# Mutating a nanobody against Psychrobacter TonB

The starting design was a 125-residue nanobody modelled against the energy transducer TonB from Psychrobacter. All structures and effects were computed rather than measured, with each effect drawn from a comparison of predicted interfaces.

Target sequence: EKAAQEKAAQEKAAQEKAAQEKAAQEKAAANNKPKSFSASQARWKRKPKFELPQQVDRRARLGEIFNLTLEVIVDKQGNVTKVTVTKSSGNQIVDNATITEVKRSKLHPFTEDNLPVVGKIILPVEYVKK

Starting nanobody: QVQLVESGGGSVQAGGSLRLSCAASGKDLFMYTMGWFRQAPGKEREGVAALRAASGGTYYADSVKGRFTVSLDNAKNTVYLQMNSLKPEDTALYYCAAKENPLGKPLRPEEYDYWGQGTQVTVSA

Numbering runs sequentially along each chain, without an antibody scheme. In the binder's CDR1, D28 formed a salt bridge with target K47, and F30 lay against target W44, K47 and P48. Binder M31 contacted target A39 and L123, and binder Y32 met target S40.

CDR2 centred on target E126, a strand residue. Binder R52 formed a salt bridge with it, S55 hydrogen-bonded to its backbone, and Y59 hydrogen-bonded to it while touching target V128. Binder A54 met target F50. In CDR3, P102 and L103 rested on target P124, with L103 also reaching E126.

Each step mutated the incumbent, the best design so far, and was compared with it. All mutations are in the binder.

## Step 1: F30M and S55D

F30M with S55D ranked lower, and the starting design stayed. The variant could not be placed reliably. Methionine removed the ring beside target W44 and P48, while aspartate brought a negative charge near the acidic target E126. Either could have contributed.

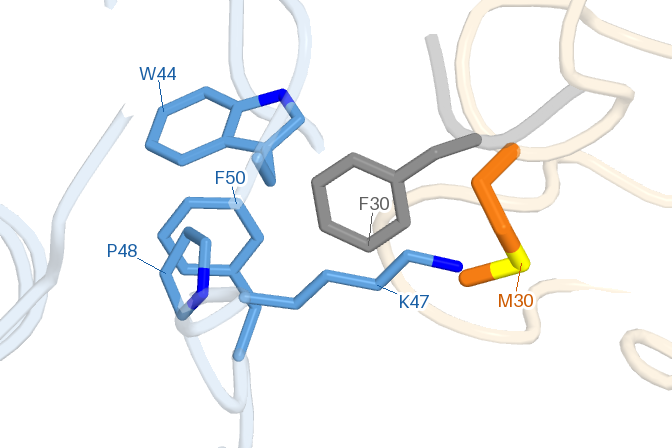
F30M overlaid on the incumbent's pose near target W44, K47, P48 and F50, with the old side chain gray, the new one orange and the target blue. Here and below, any dashes link polar atoms that lie close in one sampled model; the description keeps to bonds found in a majority of the models.

## Step 2: D28A, S55R and Y59H

Predicted binding was reduced by D28A, S55R and Y59H, and the pose became uncertain. Alanine could not keep the salt bridge to target K47, and the other mutations altered hydrogen-bond partners of target E126.

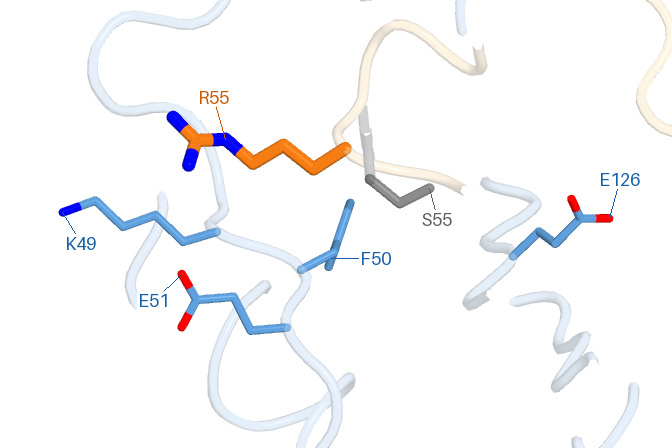
S55R overlaid on the incumbent's pose, with target K49, F50, E51 and E126.

## Step 3: A53T and P102F

A53T and P102F left predicted binding essentially unchanged and were not kept. Position 53 had no lasting target contact before or after. Phenylalanine extended the contact at 102 from target P124 to V125 and E126, but the pose shifted. Binder M31 exchanged target A39 for F50, and binder Y32 left target S40, so gains and losses may have cancelled.

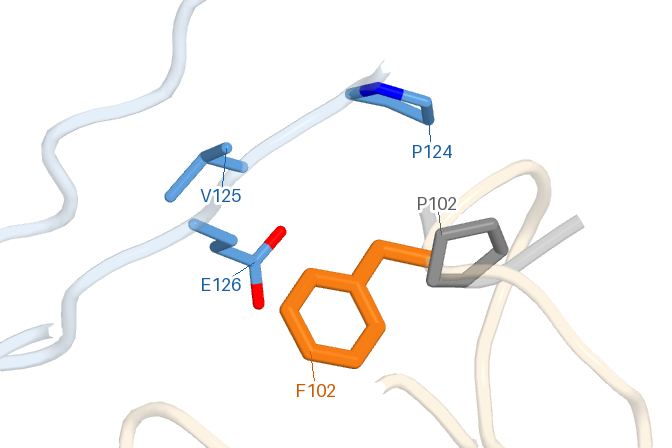
P102F beside target P124, V125 and E126.

## Step 4: D28Q, S55R and Y59W

The combination of D28Q, S55R and Y59W was predicted to destabilize the complex. No dependable pose emerged. Glutamine lacked the charge that paired with target K47, and arginine and tryptophan added bulk around target E126.

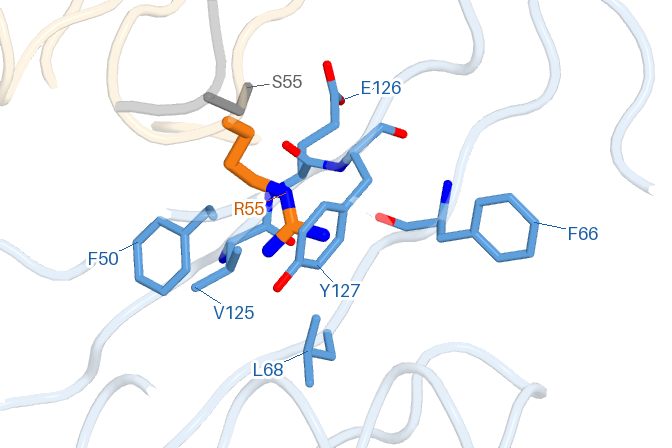
S55R overlaid on the incumbent's pose, with target F50, V125, E126 and Y127.

## Step 5: S55V, Y59G and P102K

S55V, Y59G and P102K together ranked lower, with the binder's placement unresolved. The mutations removed hydroxyl groups near target E126 and put a flexible, charged side chain where proline had met target P124. Their effects could not be separated.

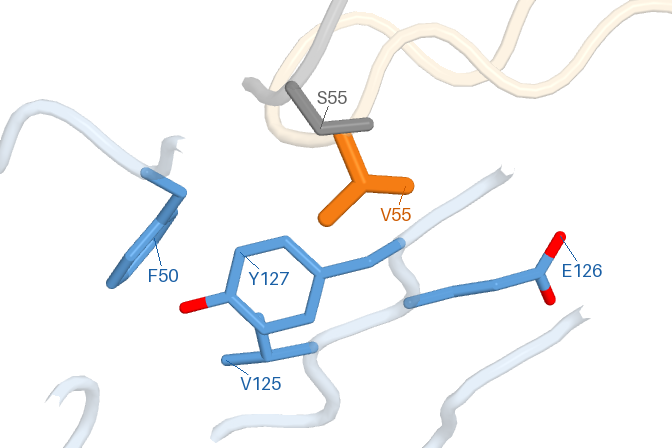
S55V with target F50, V125, E126 and Y127.

## Step 6: E100I

On its own, E100I reduced predicted binding and left the pose in doubt. The CDR3 glutamate had only grazed target S40, so its contacts did not explain the result. A branched hydrocarbon may be a poor neighbour for that serine, or may disturb the loop.

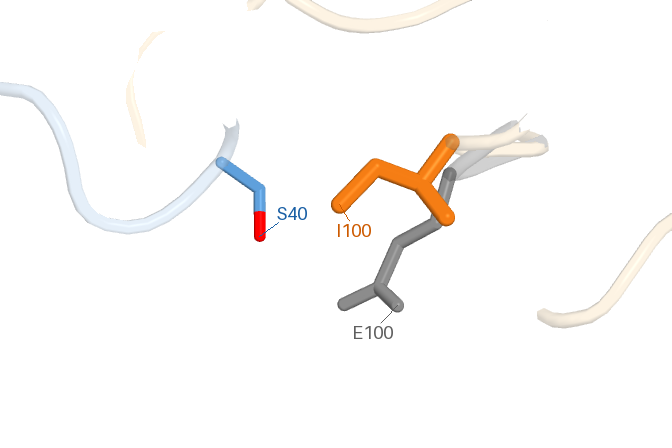
E100I overlaid on the incumbent's pose beside target S40.

## Step 7: R52Y, S55V and G56D

The variant carrying R52Y, S55V and G56D ranked lower and had no trustworthy pose. Tyrosine removed the charge paired with target E126, and valine replaced a small polar neighbour of that residue. Aspartate could also have restricted CDR2 at a glycine that had brushed target K130.

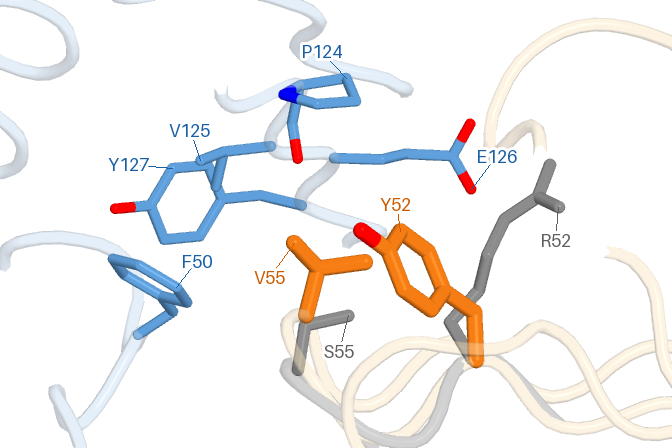
S55V and R52Y overlaid on the incumbent's pose, with target F50, P124, V125, E126 and Y127.

## Step 8: R52N

R52N greatly improved predicted binding and became the incumbent. Asparagine gave up the salt bridge and touched target E126 only lightly. Binder S55 gained contact with target Y127, while binder M31 lost target A39.

The shorter, neutral side chain may have let CDR2 settle more comfortably against the strand. A salt bridge carries the cost of stripping water from both charges, and this one was dispensable in the model.

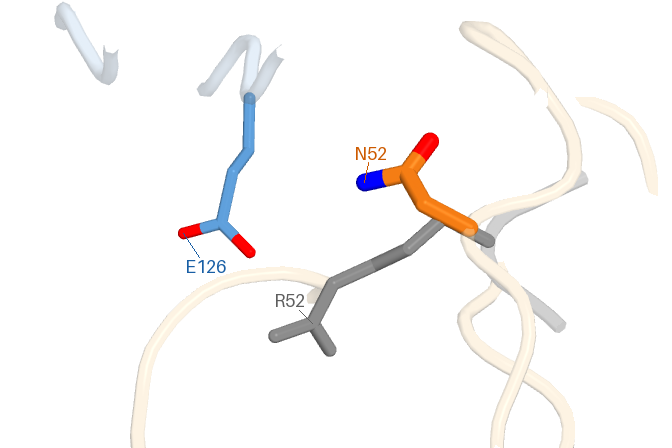
R52N beside target E126.

## Step 9: N101F

With N101F, the design ranked far below the new incumbent. Asparagine had made only glancing contact with target P124, and the variant's position on the target was uncertain. The large ring may have altered how CDR3 sat, although the contacts did not establish a cause.

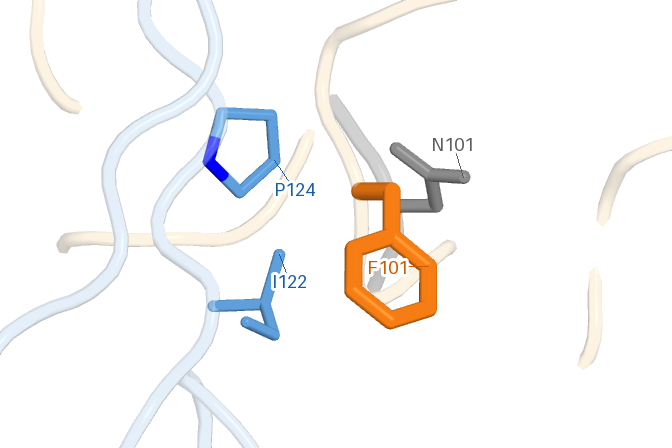
N101F near target I122 and P124.

## Step 10: L103F and E110G

L103F and E110G were predicted to stabilize the complex, and both were carried forward. Phenylalanine kept the contacts with target P124 and E126 and also reached N67, on another strand. Binder F30 gained target F50. Position 110 stayed off the interface, so wider coverage at 103 was a plausible explanation, but an effect of glycine on the loop could not be excluded.

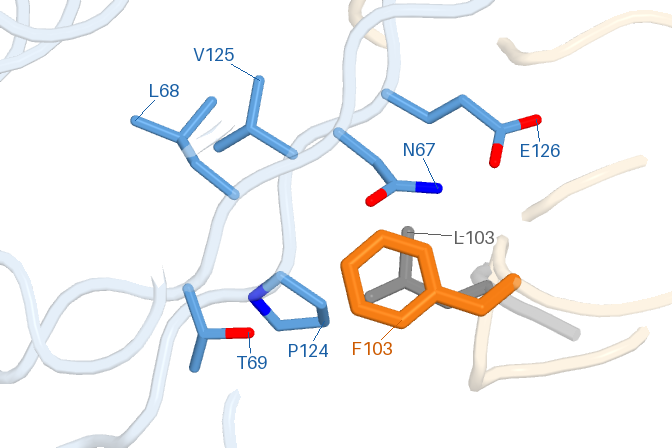
L103F with target N67, T69, P124 and E126.

## Step 11: A54Q, P102A and F103V

Predicted binding improved with A54Q, P102A and F103V, which produced the next incumbent. Glutamine retained target F50, added V125 and hydrogen-bonded to the backbone of E126. Its length and terminal amide suited a spot offering both nonpolar surface and exposed backbone.

Binder S55 traded its own backbone bond for packing and a hydrogen bond with the E126 side chain. It also left target Y127, and the backbone of binder G56 lost a hydrogen bond to target K130. In CDR3, A102 only skimmed target P124, and V103 kept just N67. The smaller residues may have made room for the CDR2 rearrangement, but no mutation could be credited alone.

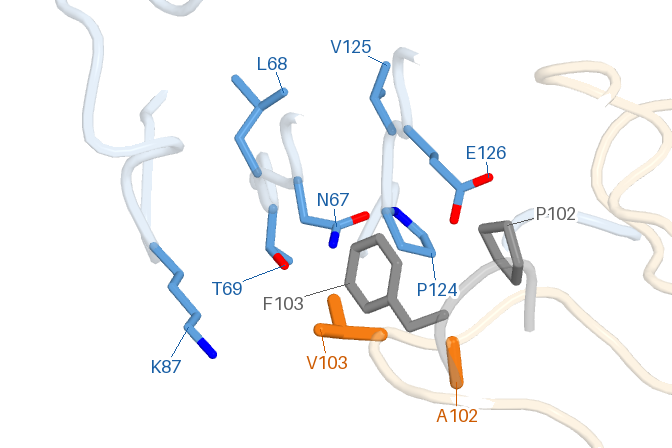
F103V and P102A with target N67, T69, P124 and E126.

## Step 12: F30L and G57K

F30L with G57K sharply reduced predicted binding. Leucine kept target W44 and P48 but lost K47. Lysine reached target I65, where glycine had lightly touched E126 and V128. Binder D28 gained packing against target K47 and binder M31 regained target A39, yet binder Y59 lost its hydrogen bond to target E126. The missing ring or a displaced CDR2 may have outweighed the added contacts.

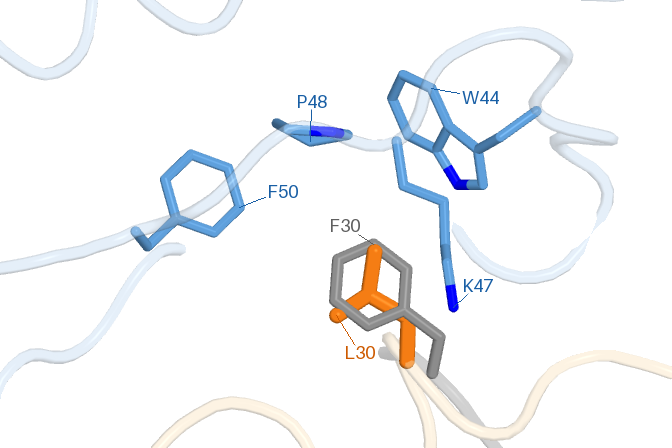
F30L with target W44, K47, P48 and F50.

## Step 13: D28Q, S55W and N101M

D28Q, S55W and N101M ranked far lower, without a reliable pose. The mutations removed the charge facing target K47, replaced the hydroxyl bonded to target E126 with a bulky ring, and made the residue near target P124 nonpolar.

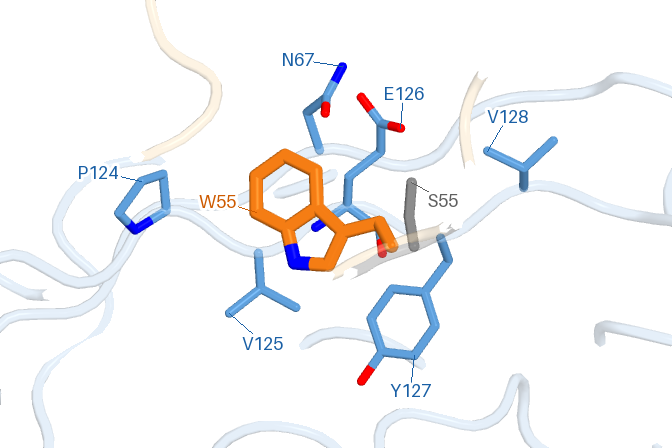
S55W overlaid on the incumbent's pose, with target V125, E126, Y127 and V128.

## Step 14: D28E, M31W and Y59L

Strong destabilization was predicted for D28E, M31W and Y59L, and the binding mode was unclear. Glutamate preserved the charge facing target K47 but lengthened its reach. Tryptophan may have been too large where methionine lay against target L123 and P124, and leucine could not reproduce tyrosine's hydrogen bond to target E126.

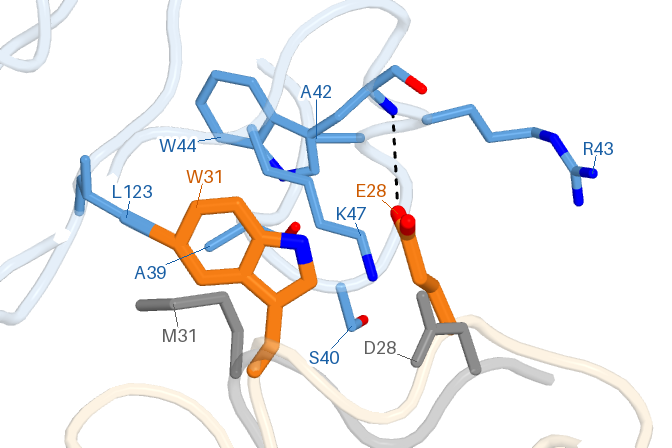
M31W and D28E with target A39, S40, W44, K47 and L123.

## Step 15: F30R and Y59F

Predicted binding was much reduced by F30R and Y59F, and the variant could not be positioned with confidence. Arginine brought positive charge to the patch containing target K47. Phenylalanine kept the ring at 59 but lacked the hydroxyl that had bonded to target E126.

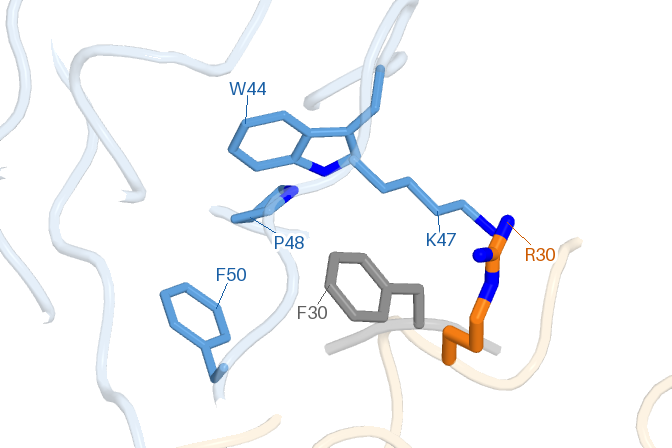
F30R overlaid on the incumbent's pose, with target W44, K47, P48 and F50.

## Step 16: Q54M and N101F

Q54M and N101F ranked far lower. Methionine preserved the contacts with target F50 and V125 but lost the hydrogen bond to the E126 backbone. F101 settled against target A39 and P124, and binder M31 also reached A39. Since N101F had been costly alone, the decline could not be assigned to the lost bond.

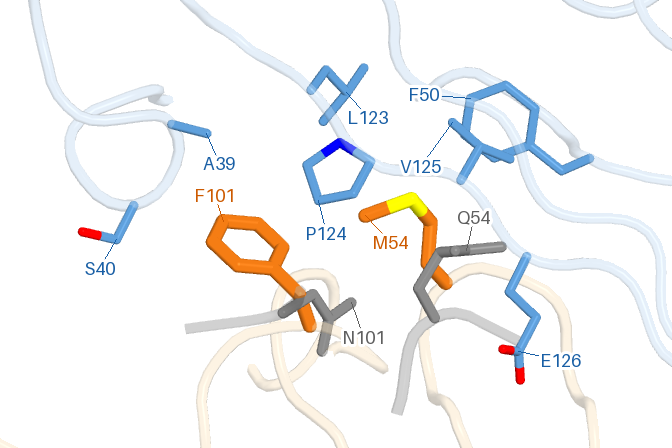
Q54M and N101F with target A39, F50, P124, V125 and E126.

## Step 17: N101F and V103L

The pair N101F and V103L was predicted to destabilize the complex strongly. F101 again met target A39 and P124, leucine at 103 exchanged target N67 for P124, and binder N52 gained a hydrogen bond to target E126. The extra contacts did not account for the decline, which fitted the inference that a ring at 101 disturbs CDR3.

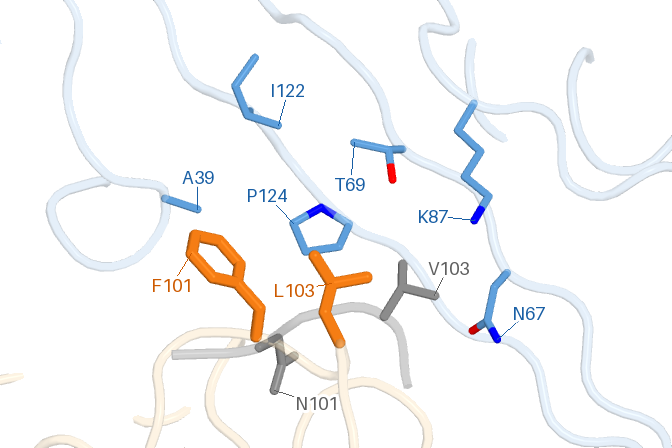
N101F and V103L with target A39, N67, T69 and P124.

## Step 18: F30L, Y32D and G57K

F30L, Y32D and G57K ranked far below the incumbent and gave no credible pose. The variant repeated the mutations of step 12 and also replaced the ring against target S40 with a short acid, whose separate effect remained unknown.

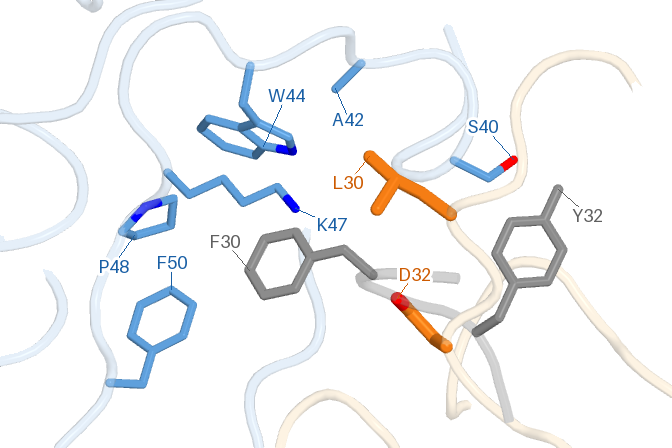
F30L and Y32D overlaid on the incumbent's pose, with target S40, W44, K47 and P48.

## The final design

The best design came from step 11 and differed from the start by R52N, A54Q, P102A, L103V and E110G. It ranked far higher than the start and had a confidently predicted interface, in which binder E100 hydrogen-bonded to target S38 and S40.

Final nanobody: QVQLVESGGGSVQAGGSLRLSCAASGKDLFMYTMGWFRQAPGKEREGVAALNAQSGGTYYADSVKGRFTVSLDNAKNTVYLQMNSLKPEDTALYYCAAKENAVGKPLRPGEYDYWGQGTQVTVSA

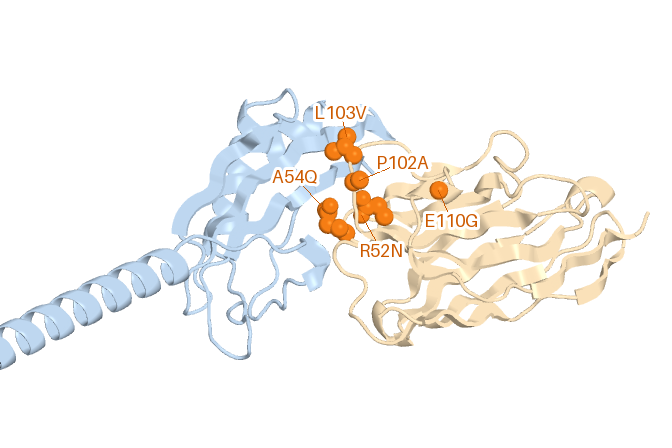
The final complex, with the target pale blue, the binder pale orange and the side chains that differ from the start as orange spheres.

## What the target wants from a binder

Around target E126, the predictions favored neutral polar residues in CDR2. Asparagine in place of arginine at binder position 52 gave the clearest gain. The best design combined it with Q54, which covered target F50 and V125 while bonding to the E126 backbone, and with the hydroxyls of S55 and Y59.

In CDR1, the favored design kept an acid at 28 for target K47 and an aromatic ring at 30 for target W44, K47 and P48. It also kept M31 against target L123 and P124, and Y32 against target S40. In CDR3, it had glutamate at 100 for target S38 and S40, asparagine at 101, and small nonpolar residues at 102 and 103, the latter meeting target N67.

The predictions most directly argued against isoleucine at 100 and phenylalanine at 101. Every variant that altered position 28, 30, 55 or 59 also ranked lower, although always alongside other mutations. Added bulk and extra contacts did not reliably improve predicted binding.